# Side-chain changes in a nanobody directed at a Burkholderia lipase family protein

The nanobody covered a surface formed by a short, leucine-bearing helical stretch and neighbouring loops, with arginines alongside the nonpolar side chains. The target was a lipase family protein from Burkholderia, possibly a single domain of it.

Target sequence: MTLVGHSLGAALAICAAAALTSAGRAPAAVYGFEPPRVAAGPRLGLLLAAVQINLFKNGNDVVPDVPLGWRHVALLTHIGVPALPFPNVEDHAIDRVIAALAPSTLGSTK

Starting nanobody: QVQLQESGGGLVQAGGSLRLSCAASGSISSDAVMGWYRQAPGKQRELVAAILSEGLKRYANSVKGRFTISRDNAANTVYLQMNSLKPEDTAVYYCNVDDEDGSGGLYDYWGQGTQVTVSS

The two are predicted to dock like this:
Amino acid sequence: MTLVGHSLGAALAICAAAALTSAGRAPAAVYGFEPPRVAAGPRLGLLLAAVQINLFKNGNDVVPDVPLGWRHVALLTHIGVPALPFPNVEDHAIDRVIAALAPSTLGSTK
Amino acid sequence: QVQLQESGGGLVQAGGSLRLSCAASGSISSDAVMGWYRQAPGKQRELVAAILSEGLKRYANSVKGRFTISRDNAANTVYLQMNSLKPEDTAVYYCNVDDEDGSGGLYDYWGQGTQVTVSS
Repeated sequence: MTLVGHSLGAALAICAAAALTSAGRAPAAVYGFEPPRVAAGPRLGLLLAAVQINLFKNGNDVVPDVPLGWRHVALLTHIGVPALPFPNVEDHAIDRVIAALAPSTLGSTK
Repeated sequence: QVQLQESGGGLVQAGGSLRLSCAASGSISSDAVMGWYRQAPGKQRELVAAILSEGLKRYANSVKGRFTISRDNAANTVYLQMNSLKPEDTAVYYCNVDDEDGSGGLYDYWGQGTQVTVSS
């Protein structure tokens, strides 16, 4: 089973992965797009250490930078071209995320 | 910048033991997760064990009861004691440190790997 979410849905997918893992039913993978930070400390990352977690941040979307003092459970893959040279919410929009995931765009973000 | 130095791999007969060590050079935070992963030929890399500085540990089900992870926080060194080794444990073992950058991002550091070969 693979869990997928965008924005708050990505945060919920990570929380669902934690619940499933604790129940002995860990998902095969998680895909999170523009997730806010969901971990207050390192224990959630430890719990999910065996789960394949793929997190994406488009451009300079501000959502993956909050809440301050919290962390992500996996590395972010940076995609897309920033709409602005500073943190913003324009890069959060799902249509811009979908455009940034196009095969040619993924090849160019390296 | 963190660099990881692994040691302790080798060839051993089934039922034998090995002890892996990995020292991290540079700064790691007190919240860093240190651990071991392994990858056998033709398979995906999988968690073996991970440990927090506070001592909380997680093991893969296939190694529970046989492997013990431990950590020396003062030396930034993680150990994996591997007992009752089986041919299925044959893999390249990688040391891993997941740490944060103070702004909530993660840094993921990997060793070059050490070969463990368990002969029947």

All structures and effects described here came from computation, not from experiment. Numbering runs sequentially along each chain and follows no antibody scheme. Each trial changed the best design so far, called the incumbent, and was compared with it.

## Trial 1: L52R and G104F

Binder Leu52 (CDR2) packed against target Pro42, Arg43 and Leu46, while Gly104 (CDR3) shared a backbone hydrogen bond with target His72. The pair of changes was predicted to diminish binding and was dropped. No reliable pose emerged. A positive charge beside Arg43, or the loss of glycine's flexibility, may have been responsible.

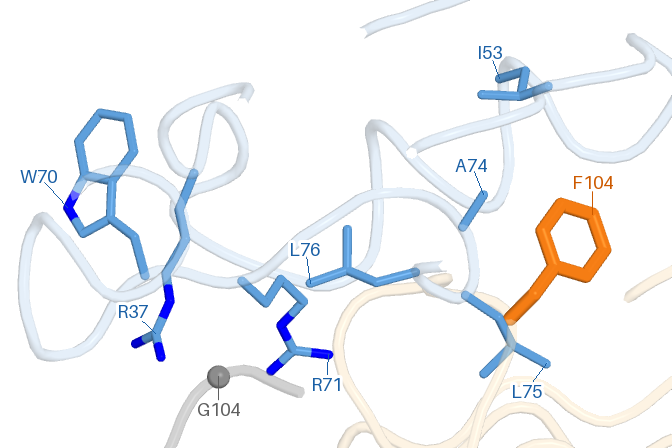
G104F near target Arg37, Trp70 and Arg71, with the old side chain gray, the new one orange and target residues blue. Only one of the repeated predictions is pictured each time, with dashes for its possible hydrogen bonds; a bond that most other predictions lack is treated as absent in the text.

## Trial 2: A50T, E100D and G104D

Binder Ala50 (CDR2) grazed target Leu46, Glu100 (CDR3) packed and formed a salt bridge with target Arg71, and Gly104 bonded to His72. Affinity was expected to fall sharply, so the incumbent stayed. The variant could not be placed with confidence. Both trials so far had replaced Gly104, but neither isolated it.

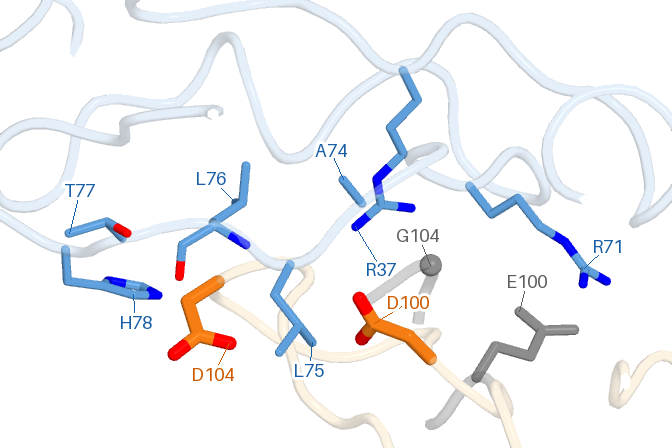
E100D and G104D with target Arg37, Arg71 and Leu75.

## Trial 3: V33I

Binder Val33 (CDR1) only brushed target Pro42 and Leu46. Isoleucine was predicted to boost binding and was carried forward. It packed against Pro42, Gly45 and Leu46, suggesting that one extra carbon filled space over the helix, where glycine leaves room for a partner's side chain.

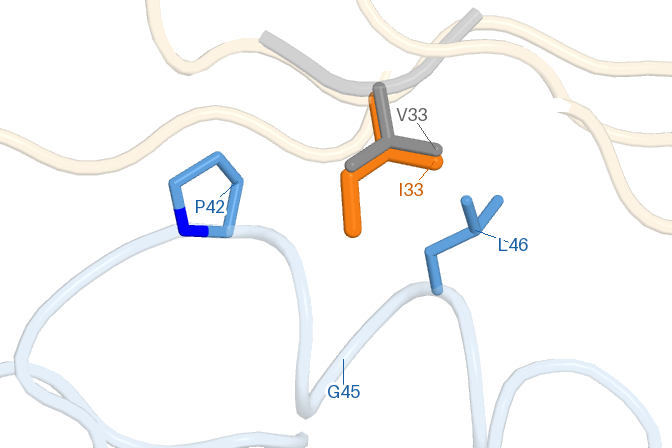
V33I beside target Pro42, Gly45 and Leu46.

## Trial 4: R58M

Binder Arg58 (CDR2) lay against target Leu46 and Leu47 and hydrogen-bonded to the latter's backbone. This change was expected to reduce affinity greatly and was discarded. No dependable pose was found. Methionine mimics arginine's nonpolar stem but cannot donate a side-chain hydrogen bond, which probably mattered.

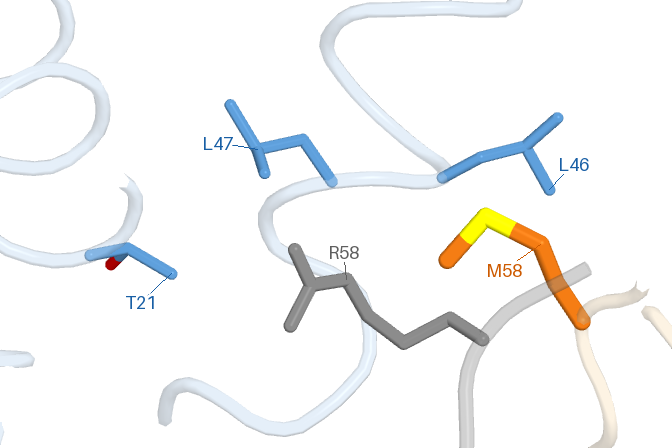
R58M beside target Thr21, Leu46 and Leu47.

## Trial 5: E100T and S103Y

In CDR3, Glu100 formed a salt bridge with target Arg71, and the backbone of Ser103 bonded to target Arg37. Together the changes were expected to enhance affinity, and both entered the incumbent. Thr100 packed against Arg71, and Tyr103 retained the backbone bond. That salt bridge thus appeared dispensable, although the contacts did not explain the gain.

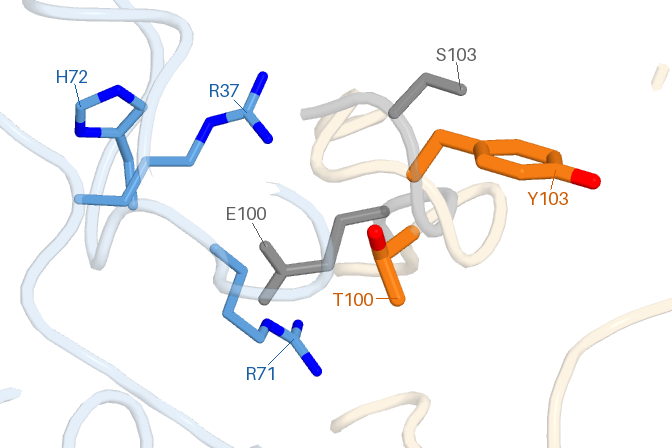
E100T and S103Y with target Arg37, Arg71 and His72.

## Trial 6: I33L and D108W

Binder Ile33 contacted target Pro42, Gly45 and Leu46, and Asp108 (CDR3) rested on target Leu75. The variant was predicted to bind far more weakly and was set aside. Leu33 reached only Leu46; Trp108 still met Leu75, but binder Leu106 lost target Ala74. Leucine's different branching may have fitted the helix poorly, or tryptophan may have crowded CDR3.

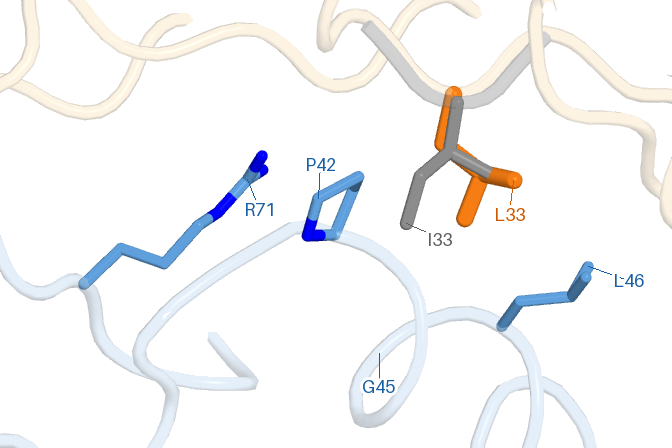
I33L near target Pro42, Gly45 and Leu46.

## Trial 7: R58L and Y103E

Binder Arg58 held target Leu46 and Leu47, and Tyr103 bonded through its backbone to target Arg37. A large loss of affinity was expected, leaving the incumbent in place. The pose was uncertain. Leucine, like methionine, lacked a side-chain donor, though Glu103 may also have contributed.

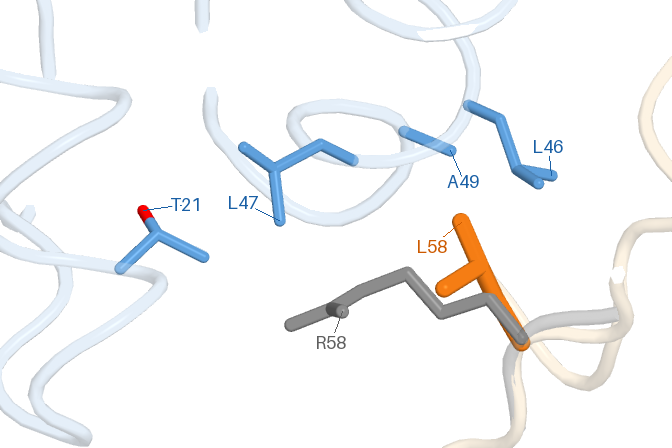
R58L near target Leu46, Leu47 and Ala49.

## Trial 8: E54D and R58N

Binder Glu54 (CDR2) formed a salt bridge with target Arg43, and Arg58 bonded to the target's Leu47 backbone. Predicted binding was essentially unchanged, and neither change was adopted. Asp54 kept the bridge, while Asn58 packed against Leu46 and bonded to the backbones of both leucines. Binder Asp31 traded a backbone bond to target Arg71 for packing and a salt bridge, and Ile33 lost Pro42. A neutral amide apparently could stand in for arginine.

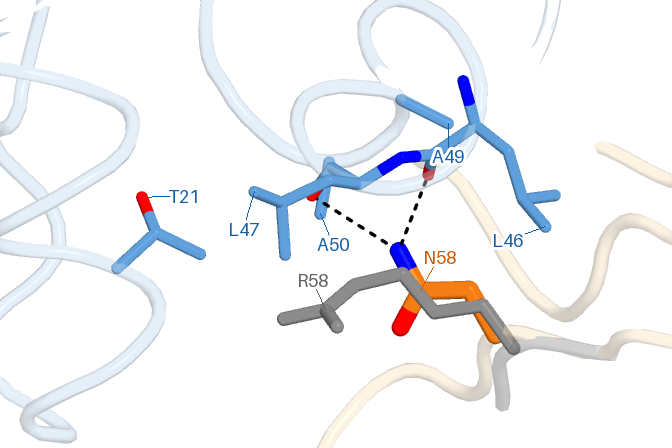
R58N with target Leu46, Leu47 and Ala49.

## Trial 9: D98L, Y103R and D108A

In CDR3, Asp98 grazed target Arg71, Tyr103 bonded to target Arg37, and Asp108 packed against target Leu75. The three changes were predicted to boost binding and were all kept. The new residues made only glancing contacts: Leu98 with Val73 and Leu75, Arg103 with Arg37, and Ala108 with Leu75. Binder Leu106 gained packing on target His72, Asp31 exchanged its backbone bond to Arg71 for packing and a salt bridge, and Ile33 lost Pro42. Removing two carboxylates near a nonpolar loop may have lowered the cost of shedding water, but no change was tested alone.

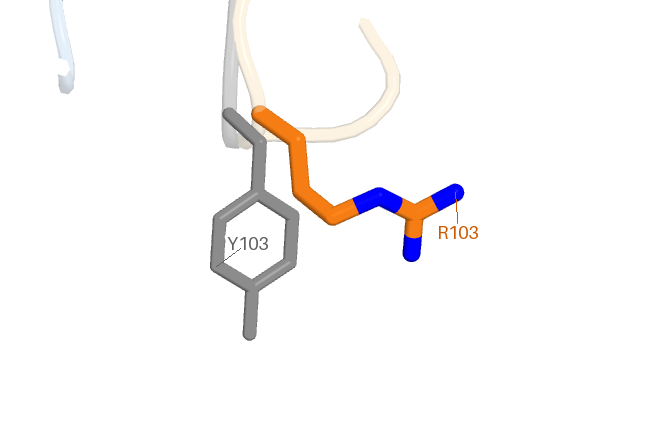
Y103R, with no target residue close enough to be drawn.

## Trial 10: R58N

Binder Arg58 still packed against target Leu46 and Leu47 and bonded to the Leu47 backbone. Asparagine was expected to leave affinity about the same, so arginine remained. Asn58 again packed on Leu46 and bonded to both leucine backbones, suggesting that hydrogen bonding mattered more here than positive charge.

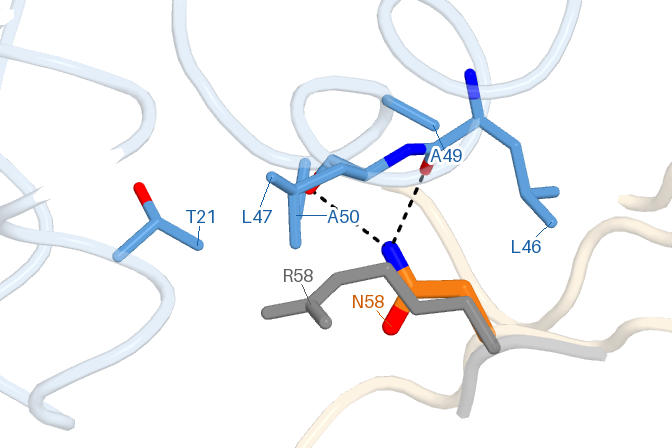
R58N beside target Leu46, Leu47 and Ala50.

## Trial 11: E54D and K57T

In CDR2, Glu54 paired with target Arg43, and Lys57 skimmed target Leu46. No appreciable effect on binding was predicted, and the incumbent stood. Thr57 stayed marginal, while the shorter Asp54 made no persistent contact. The salt bridge therefore seemed to contribute little.

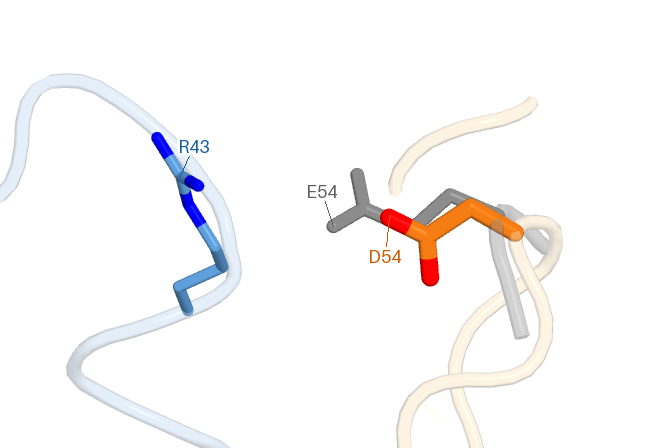
E54D near target Arg43.

## Trial 12: D31E, L52S and E54P

Binder Asp31 (CDR1) touched target Pro42 and formed a salt bridge with Arg71; Leu52 covered Pro42, Arg43 and Leu46; Glu54 paired with Arg43. This combination was predicted to diminish binding severely and was rejected. It yielded no trustworthy pose. Serine would have removed nonpolar packing and proline could have distorted CDR2, but the three effects were inseparable.

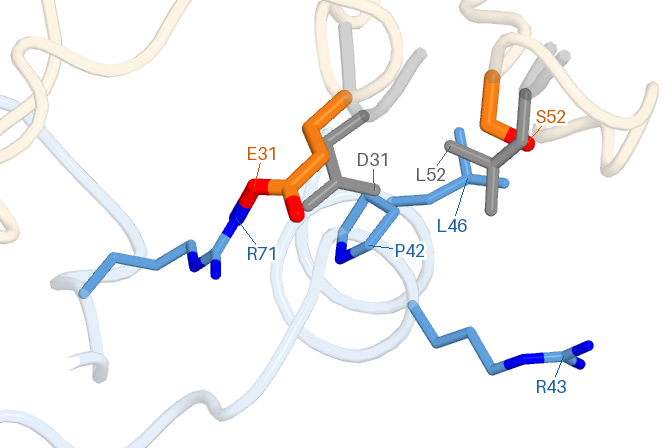
D31E and L52S with target Pro42, Arg43, Leu46 and Arg71.

## Trial 13: E54W, R58I and L98F

Binder Glu54 engaged target Arg43, Arg58 engaged target Leu46 and Leu47, and Leu98 lightly touched target Val73 and Leu75. Much lower affinity was expected, and the incumbent was retained. The binder's placement was unresolved. Isoleucine could not supply the hydrogen bond at position 58, and two new aromatic rings may have added crowding.

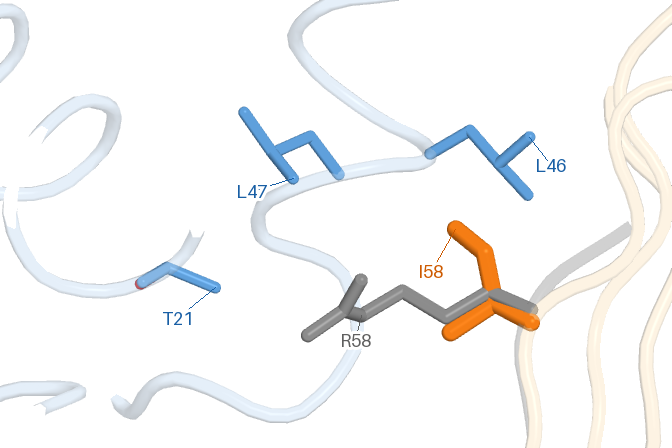
R58I near target Thr21, Leu46 and Leu47.

## Trial 14: R58L and T100I

Binder Arg58 bonded to the target's Leu47 backbone, and Thr100 packed against target Arg71. The changes were expected to reduce affinity substantially and were not kept. The pose shifted: Leu58 merely grazed Arg43 and Leu46, and Asp31 lost Pro42 and Arg71, although Ile100 still met Arg71. Binder framework residues made new contacts, Tyr37 with target Leu46 and Ala49, and Gln44 with target Thr21. Losing the bond from position 58 plausibly let the binder slide.

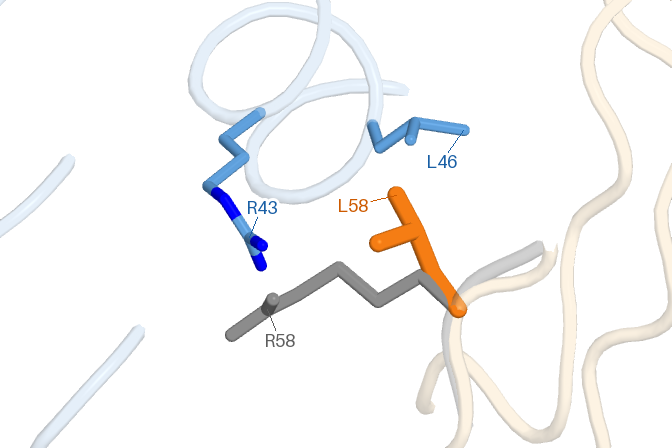
R58L with target Arg43 and Leu46.

## Trial 15: I33L, E54D and R58M

Binder Ile33 packed against target Gly45 and Leu46, Glu54 paired with Arg43, and Arg58 held both target leucines. Predicted binding dropped steeply, so nothing was carried forward. No convincing pose formed. R58M had been similarly damaging alone and could have accounted for this result.

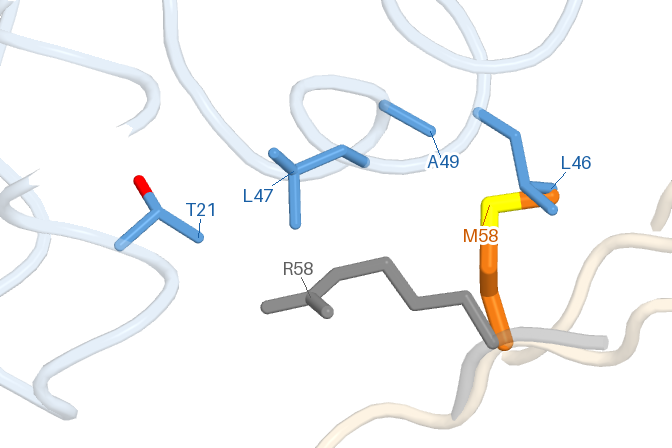
R58M near target Leu46, Leu47 and Ala49.

## Trial 16: L106Q

Binder Leu106 (CDR3) packed against target His72, Ala74 and Leu75. Glutamine was predicted to diminish binding, and leucine stayed. Gln106 kept His72 and Ala74 and added a bond to the His72 backbone, but lost Leu75. Binder Arg103 gained a backbone bond to target Arg37, while Asp31 lost packing on Arg71. The added hydrogen bonds apparently did not repay the lost nonpolar contact.

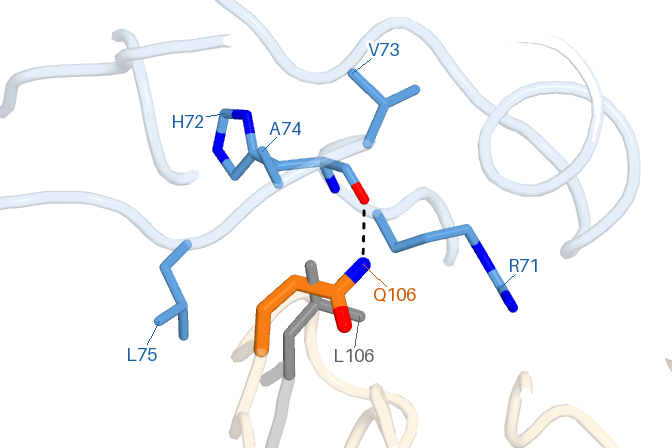
L106Q beside target His72, Ala74 and Leu75.

## Trial 17: I33F, R58H and L98W

Binder Ile33 sat against target Gly45 and Leu46, Arg58 bonded to the target's Leu47 backbone, and Leu98 brushed Val73 and Leu75. The set was expected to reduce affinity heavily and was dropped. No pose could be assigned reliably. The larger rings may not have fitted, and histidine, although able to donate a hydrogen bond, may have lacked the geometry.

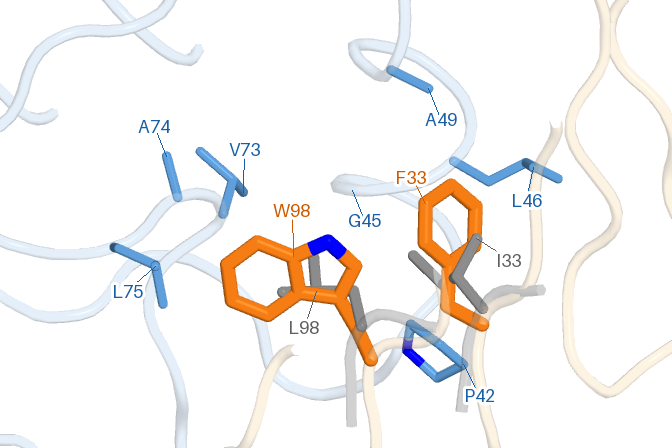
I33F and L98W with target Gly45, Leu46, Val73 and Leu75.

## Trial 18: K57T

Binder Lys57 made only slight contact with target Leu46. Expected affinity hardly moved, and lysine was retained. Thr57 was equally peripheral, which probably explained the indifference.

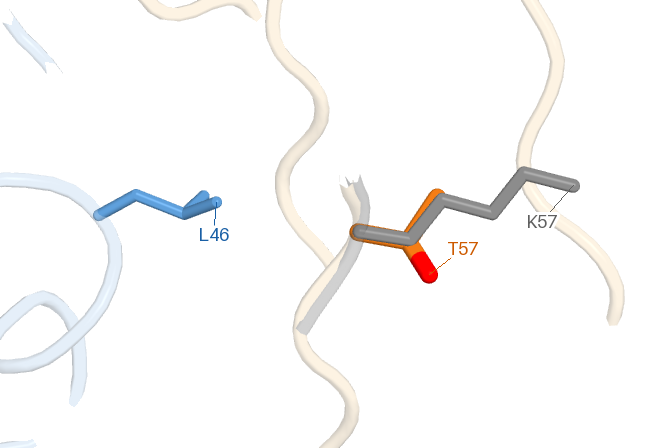
K57T near target Leu46.

## The final design and the target's preferences

The best design was the incumbent from trial 9, carrying V33I, D98L, E100T, S103R and D108A. It was predicted to bind far better than the starting nanobody, with moderate confidence in the modelled interface.

Final nanobody: QVQLQESGGGLVQAGGSLRLSCAASGSISSDAIMGWYRQAPGKQRELVAAILSEGLKRYANSVKGRFTISRDNAANTVYLQMNSLKPEDTAVYYCNVLDTDGRGGLYAYWGQGTQVTVSS

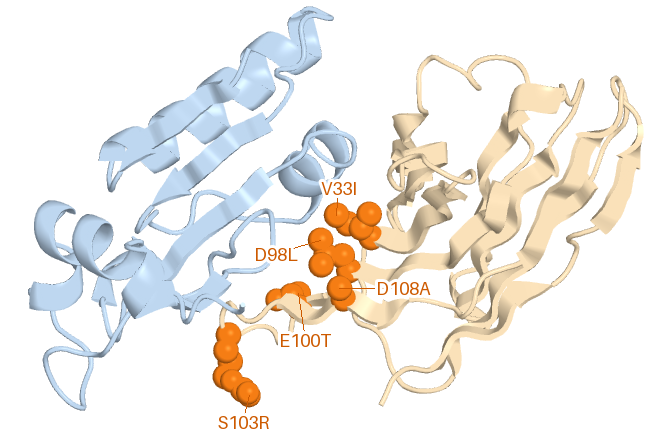
The final complex, with the target pale blue, the binder pale orange and side chains differing from the start as orange spheres.

The predictions favored nonpolar cover around target Leu46, supplied by binder Ile33, Leu52 and Leu56, with framework Leu47 resting on target Ala49 and Ala50. At position 33, isoleucine outperformed valine; leucine and phenylalanine appeared only in unfavorable combinations. Position 58 seemed to need a well-placed donor for the target's Leu47 backbone, either arginine or asparagine.

On the target loop from Arg71 to Leu75, the predictions favored leucine at binder position 106 and a less acidic CDR3. Asp31 paired with Arg71 while Thr100 packed against it, whereas Lys57 and the Glu54 salt bridge appeared to matter little. The predictions argued against a nonpolar residue at 58 and a polar one such as glutamine at 106. They also suggested caution in replacing Leu52 or Gly104, or placing aromatics at 98 or 108, although those changes were tested only in combination.